Interviewer: The target is an HPt domain-containing protein from an Actinomycetes bacterium: MTRRRAQESAAVQAHITRRQDDLLARAMTMLADCPDDTLPAQVHRLVGTLGTYQLMEASALMRACEGDLQGSGPPPREVAVIRRTTLTSLSEIVAARGAYHEGTSPQ

The starting binder is a nanobody, numbered sequentially along its chain: QVQLVESGGGLVQAGGSLRLSCAASGITVSDSFMAWYRQDPGKQRALVARILLRGSTVYDDSVKGRFTISRDNAKNTVHLQMNSLKPEDTAVYYCNAFDIPAFEQYWGQGTQVTVSS

The predicted pose of the binder on its target:
């Protein structure tokens, strides 16, 4: 294996990781700010997009959130709770990912 | 076949405690999001507590400090320790699993918790 091939593989992986981090950040912003009436569609779209980027924990969380939002639609106060608990769950997934990526125990 | 079997519900006086248990088969609880939901009459199920793959926990604000979700991987079981119970905690409680390898969600049959004043 040549040095060029190893450097190209590392560069591809770094690009994928950066795209994954960008996607997770946008998902958190969407959960925080998206209007209630568009939230189910945005969550549905994120299930697929997160899955494509191999972010399976986050994709599963969006699918669970989608299930919580289904039916005749929950009242606004219940949507606020679903949004907040989903956002907190996603924040924990992201935090664990950061510690894991550094290959060391967090301080 | 995936099965989630809840136990530990019942009638308790306000201020008391209950410990709910959920025995899982057909899935591995350490590969799943495990959660407890509650359902009030005429309403949709609502998340009470969730435990993530690496052990982090998330709670509805109304139960923080009073309820604790925990997981026993060796027994493939999840628990909800419910302390300082209030009449408004009265509901049917459901064990929920989102199995990440299969990308499927499963529900138990529910257990009634009734808190008398």
């Amino acid at each position: 294996m040549t040095r060029r091939r190893a450097q190209e593989s590392a560069a591809v992986q770094a690009h994928i990781t950066r795209r994954q981090d960008d996607l997770l950040a946008r998902a958190m912003t969407m959960l925080a700010d998206c209007p209630d009436d568009t939230l189910p569609a945005q969550v549905h779209r994120l299930v697929g997009t997160l899955g494509t980027y191999q972010l399976m924990e986050a994709s599963a969380l969006m699918r669970a959130c989608e299930g919580d939002l289904q039916g005749s639609g929950p009242p606004p106060r219940e949507v606020a709770v679903i949004r907040r608990t989903t956002l907190t769950s996603l924040s924990e997934i992201v935090a664990a990912r950061g510690a894991y990526h550094e290959g060391t125990s967090p301080q | 076949q995936v099965q989630l079997v809840e136990s530990g519900g019942g009638l308790v006086q306000a201020g008391g405690s209950l410990r709910l248990s959920c025995a899982a088969s057909g899935i591995t609880v350490s590969d799943s999001f495990m959660a407890w939901y509650r359902q009030d009459p005429g309403k949709q199920r609502a998340l009470v507590a969730r435990i993530l793959l690496r052990g982090s926990t998330v709670y509805d604000d109304s139960v923080k400090g009073r309820f604790t979700i925990s997981r026993d991987n060796a027994k493939n079981t999840v628990h909800l320790q419910m302390n300082s119970l209030k009449p408004e905690d009265t509901a049917v409680y459901y064990c929920n699993a989102f199995d990440i390898p299969a990308f499927e969600q499963y529900w138990g049959q529910g257990t009634q918790v009734t808190v008398s004043s």

How does it sit?

Designer: It lies across the target's helices. CDR1 and CDR3 cover the stretch around target Glu57 and Ala60, CDR2 reaches across to Ser89 and Glu92, and the framework adds contacts. All structures and outcomes here are computed, not measured. Each mutant is compared with the best design so far, the template.

Interviewer: What does R54Q+F103L do?

Designer: Binder Arg54, in CDR2, forms a salt bridge with target Glu57, while Phe103, in CDR3, rests on Val47, Met56, Ser59, Ala60 and Arg63. Predicted affinity falls. The nanobody sits differently, with Gln54 hydrogen-bonding to target Gly98's backbone and Leu103 against Arg84, Leu87 and Thr88. Losing either the charge or the ring could be responsible.

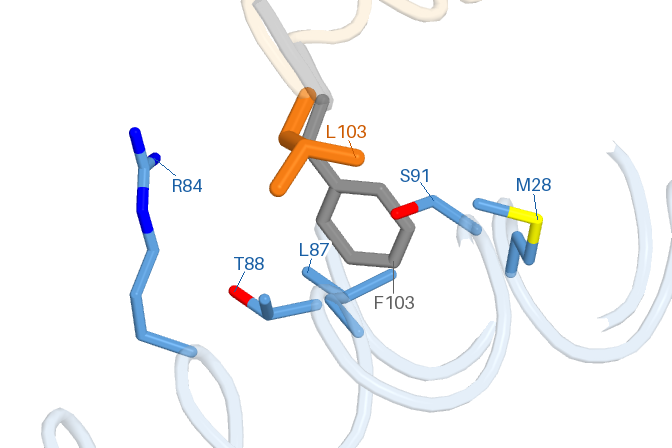
F103L near target Arg84, Leu87 and Thr88, with the old binder laid onto the new pose, the old side chain gray, the new orange and target residues blue. Dashes in these pictures mark polar contacts in a single prediction; the text counts only contacts that most of the models share.

Interviewer: And L52F?

Designer: Leu52, in CDR2, lies against target Ser89 and Glu92. The mutant comes out far behind in the prediction, with no reliable placement. A rigid ring may fit poorly against this helix.

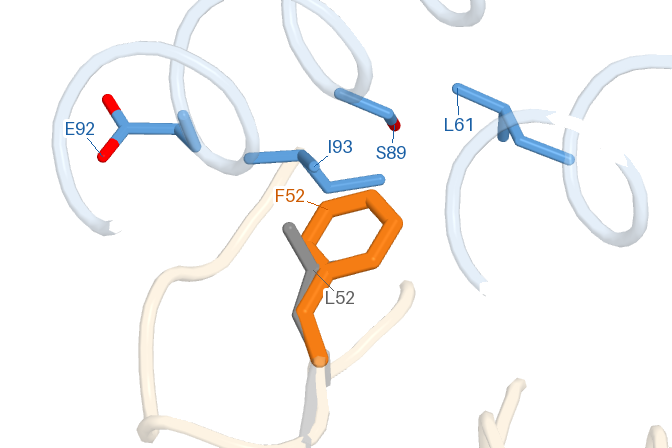
L52F overlaid on the template's pose, near target Ser89, Glu92 and Ile93.

Interviewer: What about L52Q?

Designer: The same leucine becomes a polar residue of similar size. This is expected to hurt badly, and no convincing arrangement emerges. Despite its polar neighbours, the position probably needs a nonpolar surface.

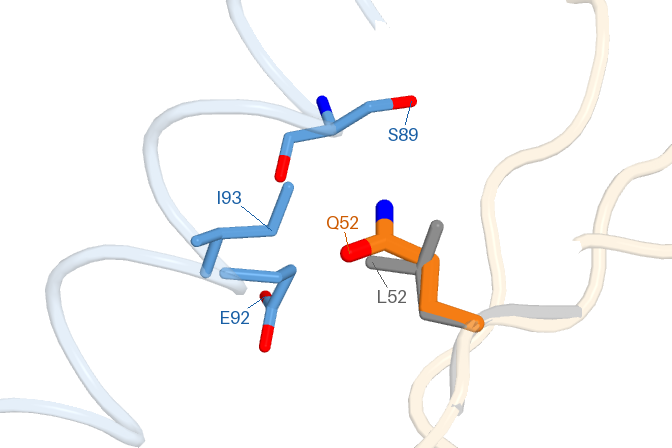
L52Q overlaid on the template's pose, beside target Ser89, Glu92 and Ile93.

Interviewer: How does A102R fare?

Designer: Ala102, in CDR3, has no consistent contact with the target. Predicted affinity rises, and this mutant becomes the template. Arg102 makes no lasting contact either, so the contacts don't explain the gain.

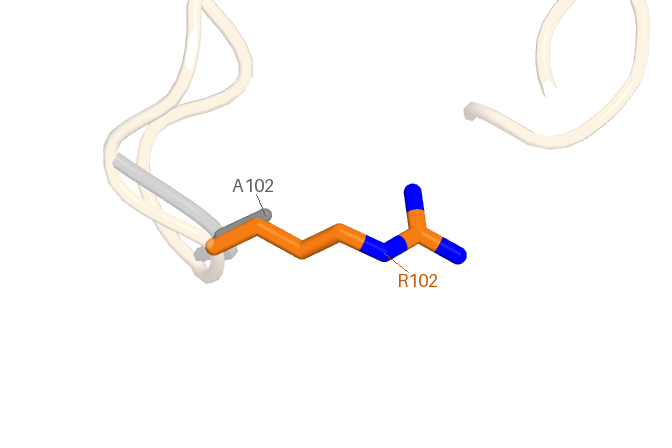
A102R, with no target residue close enough to be drawn.

Interviewer: What happens with L52Y+V58D?

Designer: Leu52 touches target Ser89, and Val58, also in CDR2, sits on Thr85, Thr88 and Ser89. The pair is predicted to be very harmful, leaving the placement uncertain. Another ring at 52 or a charge pressed against the helix could each be costly.

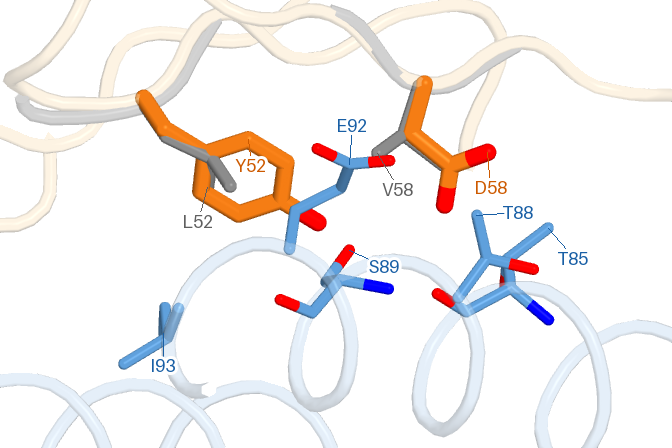
L52Y+V58D overlaid on the template's pose, near target Thr85, Thr88, Ser89 and Glu92.

Interviewer: And S56Y+F98Y?

Designer: Ser56, in CDR2, hydrogen-bonds to target Glu92, and Phe98, in CDR3, covers Ala60 and Arg63. Predicted affinity falls sharply, with no dependable binding mode. Tyr56 may be too bulky, or Tyr98's hydroxyl may lack a partner.

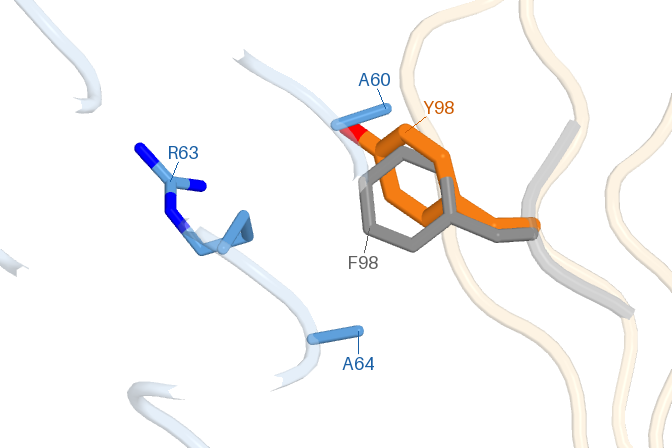
F98Y overlaid on the template's pose, beside target Ala60, Arg63 and Ala64.

Interviewer: What about R54I+I100H?

Designer: In this template, Arg54 only grazes target Glu57 and Ala96, while Ile100, in CDR3, leans on Glu57 and Ala60. The mutant comes out well behind in the prediction and has no clear placement. Removing a positive charge near Glu57 or disturbing isoleucine's packing might explain it.

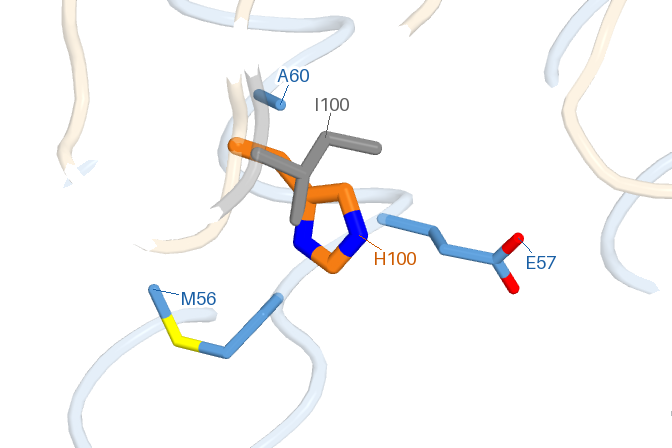
I100H overlaid on the template's pose, near target Met56, Glu57 and Ala60.

Interviewer: And I100V?

Designer: This trims one carbon from the isoleucine touching target Glu57 and Ala60. It is expected to hurt considerably. Val100 contacts Met56 instead, which apparently fails to replace the lost packing.

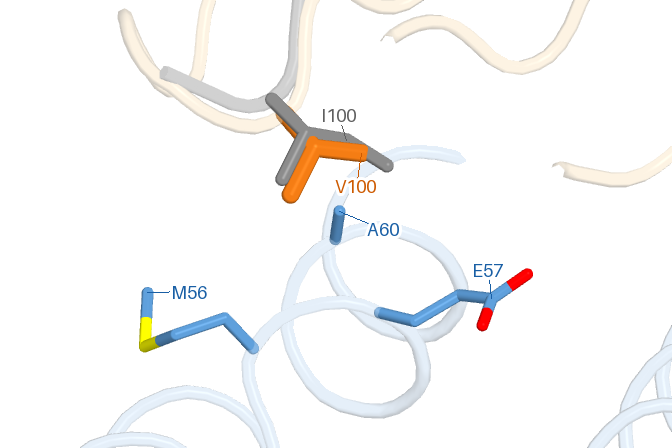
I100V beside target Met56, Glu57 and Ala60.

Interviewer: What does I100V+Q105R do?

Designer: It pairs that trim with a change at Gln105, a CDR3 residue just brushing target Arg63 and Ala64. The mutant comes out ahead in the prediction and becomes the template, keeping A102R.

Val100 again touches target Met56. Arg105 lies along Ala64, hydrogen-bonds to its backbone and forms a salt bridge with Asp68. Binder Leu53 also gains a backbone hydrogen bond to target Glu57, and binder Phe98 reaches Ala64. Since I100V alone is predicted to be harmful, the credit likely belongs to arginine, whose length and charge suit the acidic Asp68.

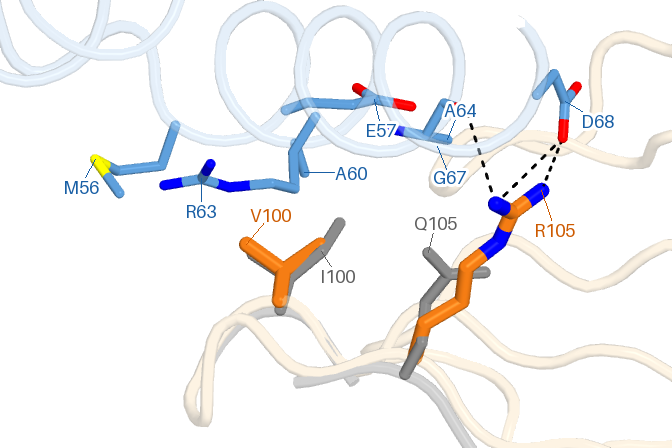
I100V+Q105R with target Met56, Ala60, Arg63, Ala64 and Asp68.

Interviewer: How does L52F fare on this template?

Designer: Leu52 still meets target Ser89 and Glu92. Predicted affinity again falls steeply. Phe52 keeps only Ser89. Binder Arg54 regains its salt bridge with target Glu57, but binder Arg50 and Val58 lose Ser89, and Leu53 loses its backbone bond. The ring seems to displace its CDR2 neighbours.

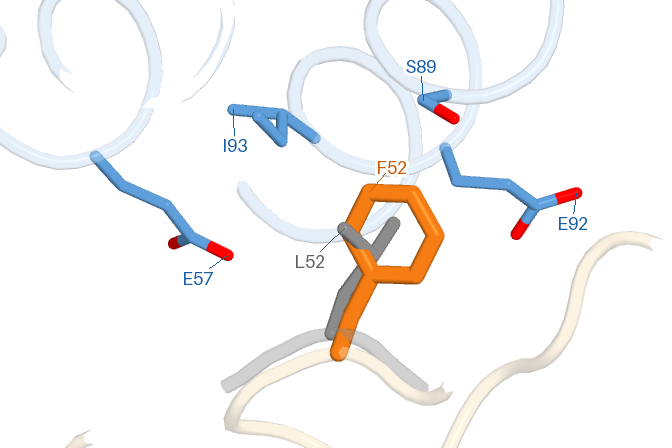
L52F near target Glu57, Ser89, Glu92 and Ile93.

Interviewer: And R50L?

Designer: Arg50, in CDR2, hydrogen-bonds to target Ser89. The change is predicted to be very harmful, and no trustworthy complex results. Leucine is shorter and cannot make that bond, which probably matters.

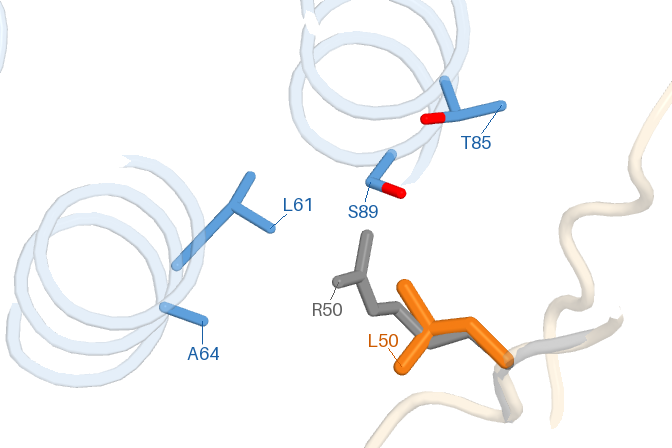
R50L overlaid on the template's pose, near target Leu61, Ala64, Thr85 and Ser89.

Interviewer: What about L52M+F98S?

Designer: Leu52 touches target Ser89 and Glu92, and Phe98 spans Ala60, Arg63 and Ala64. Together the changes are predicted to be harmless but no improvement, so the template stays.

Met52 settles against target Ser89 and Ile93, plausibly because it is flexible and nonpolar. Ser98 scarcely reaches Ala64, and binder Leu53 loses its backbone bond. Target Arg63, however, gains a salt bridge with binder Glu104 and a hydrogen bond from Phe103's backbone, which may compensate.

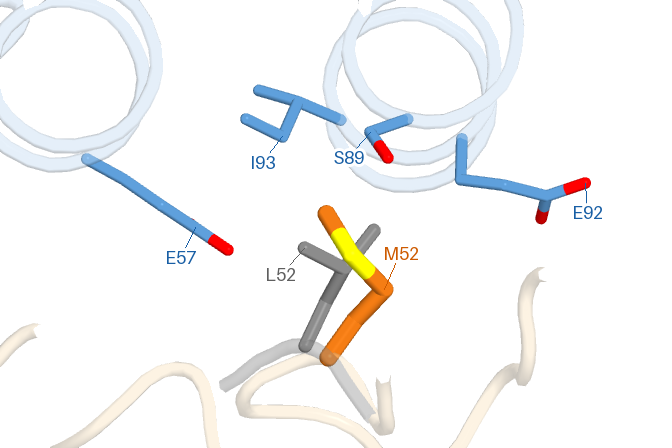
L52M beside target Ser89, Glu92 and Ile93.

Interviewer: How about V58H?

Designer: Val58 rests on target Thr85, Thr88 and Ser89. The mutant comes out far behind in the prediction. His58 keeps those contacts and hydrogen-bonds to Ser89 and Glu92, while binder Arg50 and Arg54 form salt bridges with target Asp68 and Glu57. Yet Arg50 loses Ser89, binder Ser56 loses its packing on Glu92, and Leu53's backbone bond goes. The new polar contacts seem not to repay the disrupted fit.

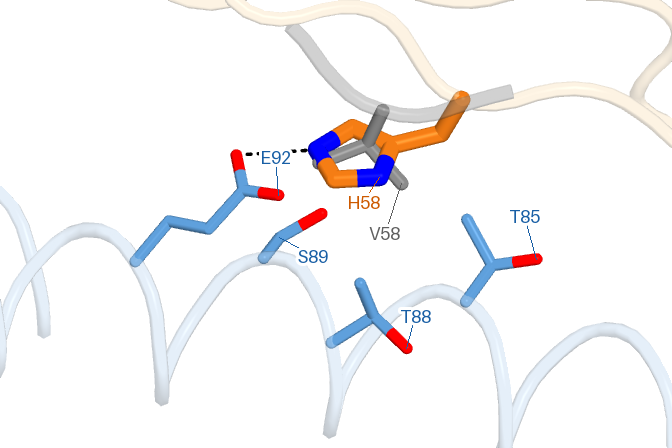
V58H against target Thr85, Thr88, Ser89 and Glu92.

Interviewer: And R105I?

Designer: Arg105 engages target Ala64 and Asp68. Replacing it is expected to hurt greatly, and the placement becomes unreliable. Isoleucine offers neither the salt bridge nor the side-chain hydrogen bond, supporting the idea that arginine anchors this edge.

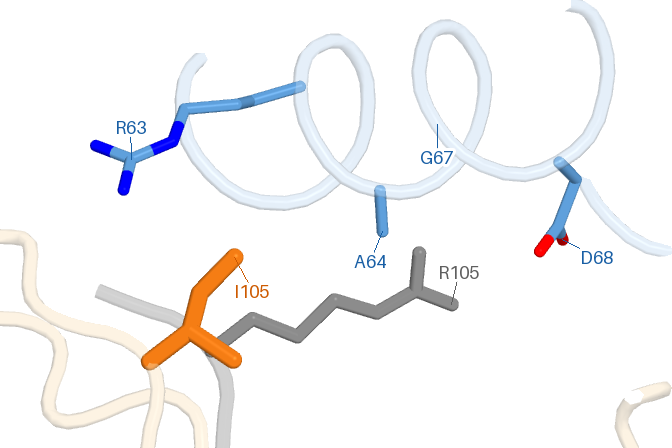
R105I overlaid on the template's pose, near target Arg63, Ala64 and Asp68.

Interviewer: What does R50L+L52S do?

Designer: Both original residues contact target Ser89, and Leu52 also meets Glu92. Predicted affinity falls a long way, with no credible arrangement. R50L could account for that alone, so serine's effect is unclear.

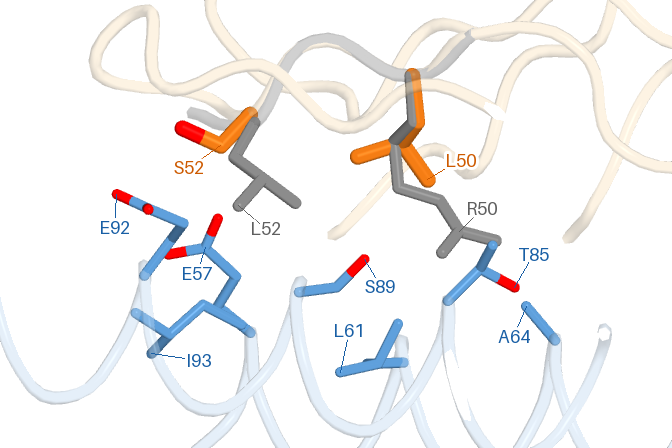
R50L+L52S overlaid on the template's pose, near target Leu61, Ser89 and Glu92.

Interviewer: And L52P?

Designer: Proline replaces the leucine lying on target Ser89 and Glu92. It is predicted to be severely harmful, with no settled binding mode. Proline has less reach and may distort CDR2's backbone.

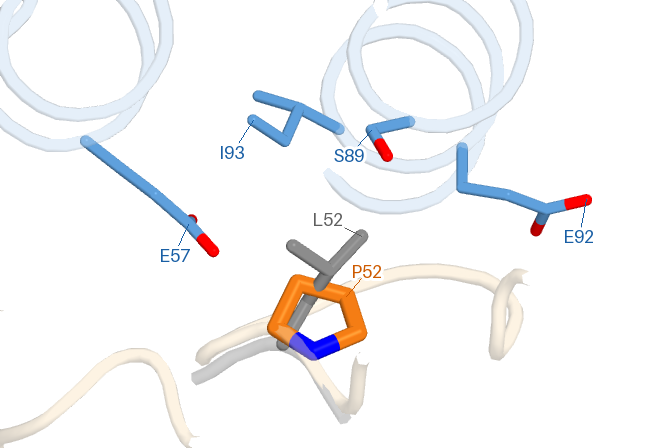
L52P overlaid on the template's pose, beside target Ser89, Glu92 and Ile93.

Interviewer: What about L53V?

Designer: Leu53, in CDR2, touches target Glu57 and hydrogen-bonds to it through the backbone. Predicted affinity is about unchanged, so the template stays. Val53 keeps the packing without that bond, and binder Arg105 loses its packing on Ala64. New contacts, binder Arg54 with target Tyr100 and binder Val100 with target Ala60, may offset this.

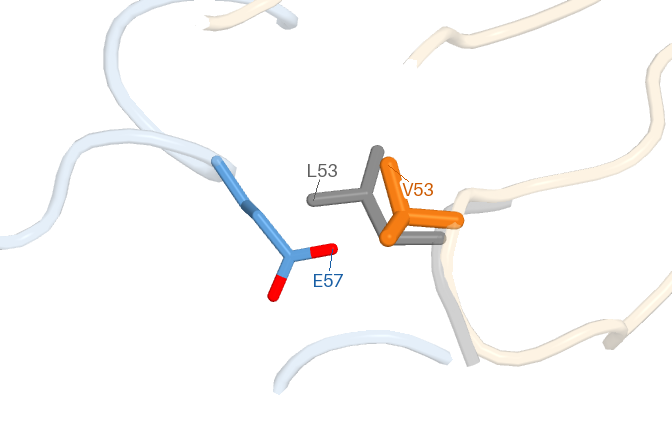
L53V beside target Glu57.

Interviewer: Which design is best overall?

Designer: The one carrying I100V+A102R+Q105R, which comes out far ahead of the start in the prediction, with a confidently modelled interface: QVQLVESGGGLVQAGGSLRLSCAASGITVSDSFMAWYRQDPGKQRALVARILLRGSTVYDDSVKGRFTISRDNAKNTVHLQMNSLKPEDTAVYYCNAFDVPRFERYWGQGTQVTVSS

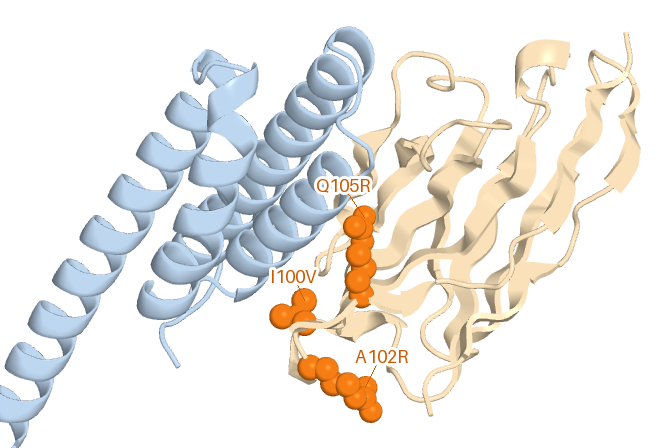
The whole final complex, target pale blue and binder pale orange, with side chains differing from the start as orange spheres.

Interviewer: What does this target want from a binder?

Designer: The predictions favor a closely fitted CDR2 against the helix bearing target Ser89: arginine at binder position 50 for its hydrogen bond, leucine or perhaps methionine at 52, and compact valine at 58. Position 53 accepts leucine or valine.

In CDR3, they favor Arg105 reaching target Asp68, and Arg102 for reasons the contacts don't reveal. Binder Phe103 covers the patch around target Met56 and Ala60 and seems worth keeping, although it is never changed alone.

They argue against aromatic rings, glutamine or proline at 52, histidine at 58, nonpolar replacements for Arg50 or Arg105, and shortening Ile100 on its own.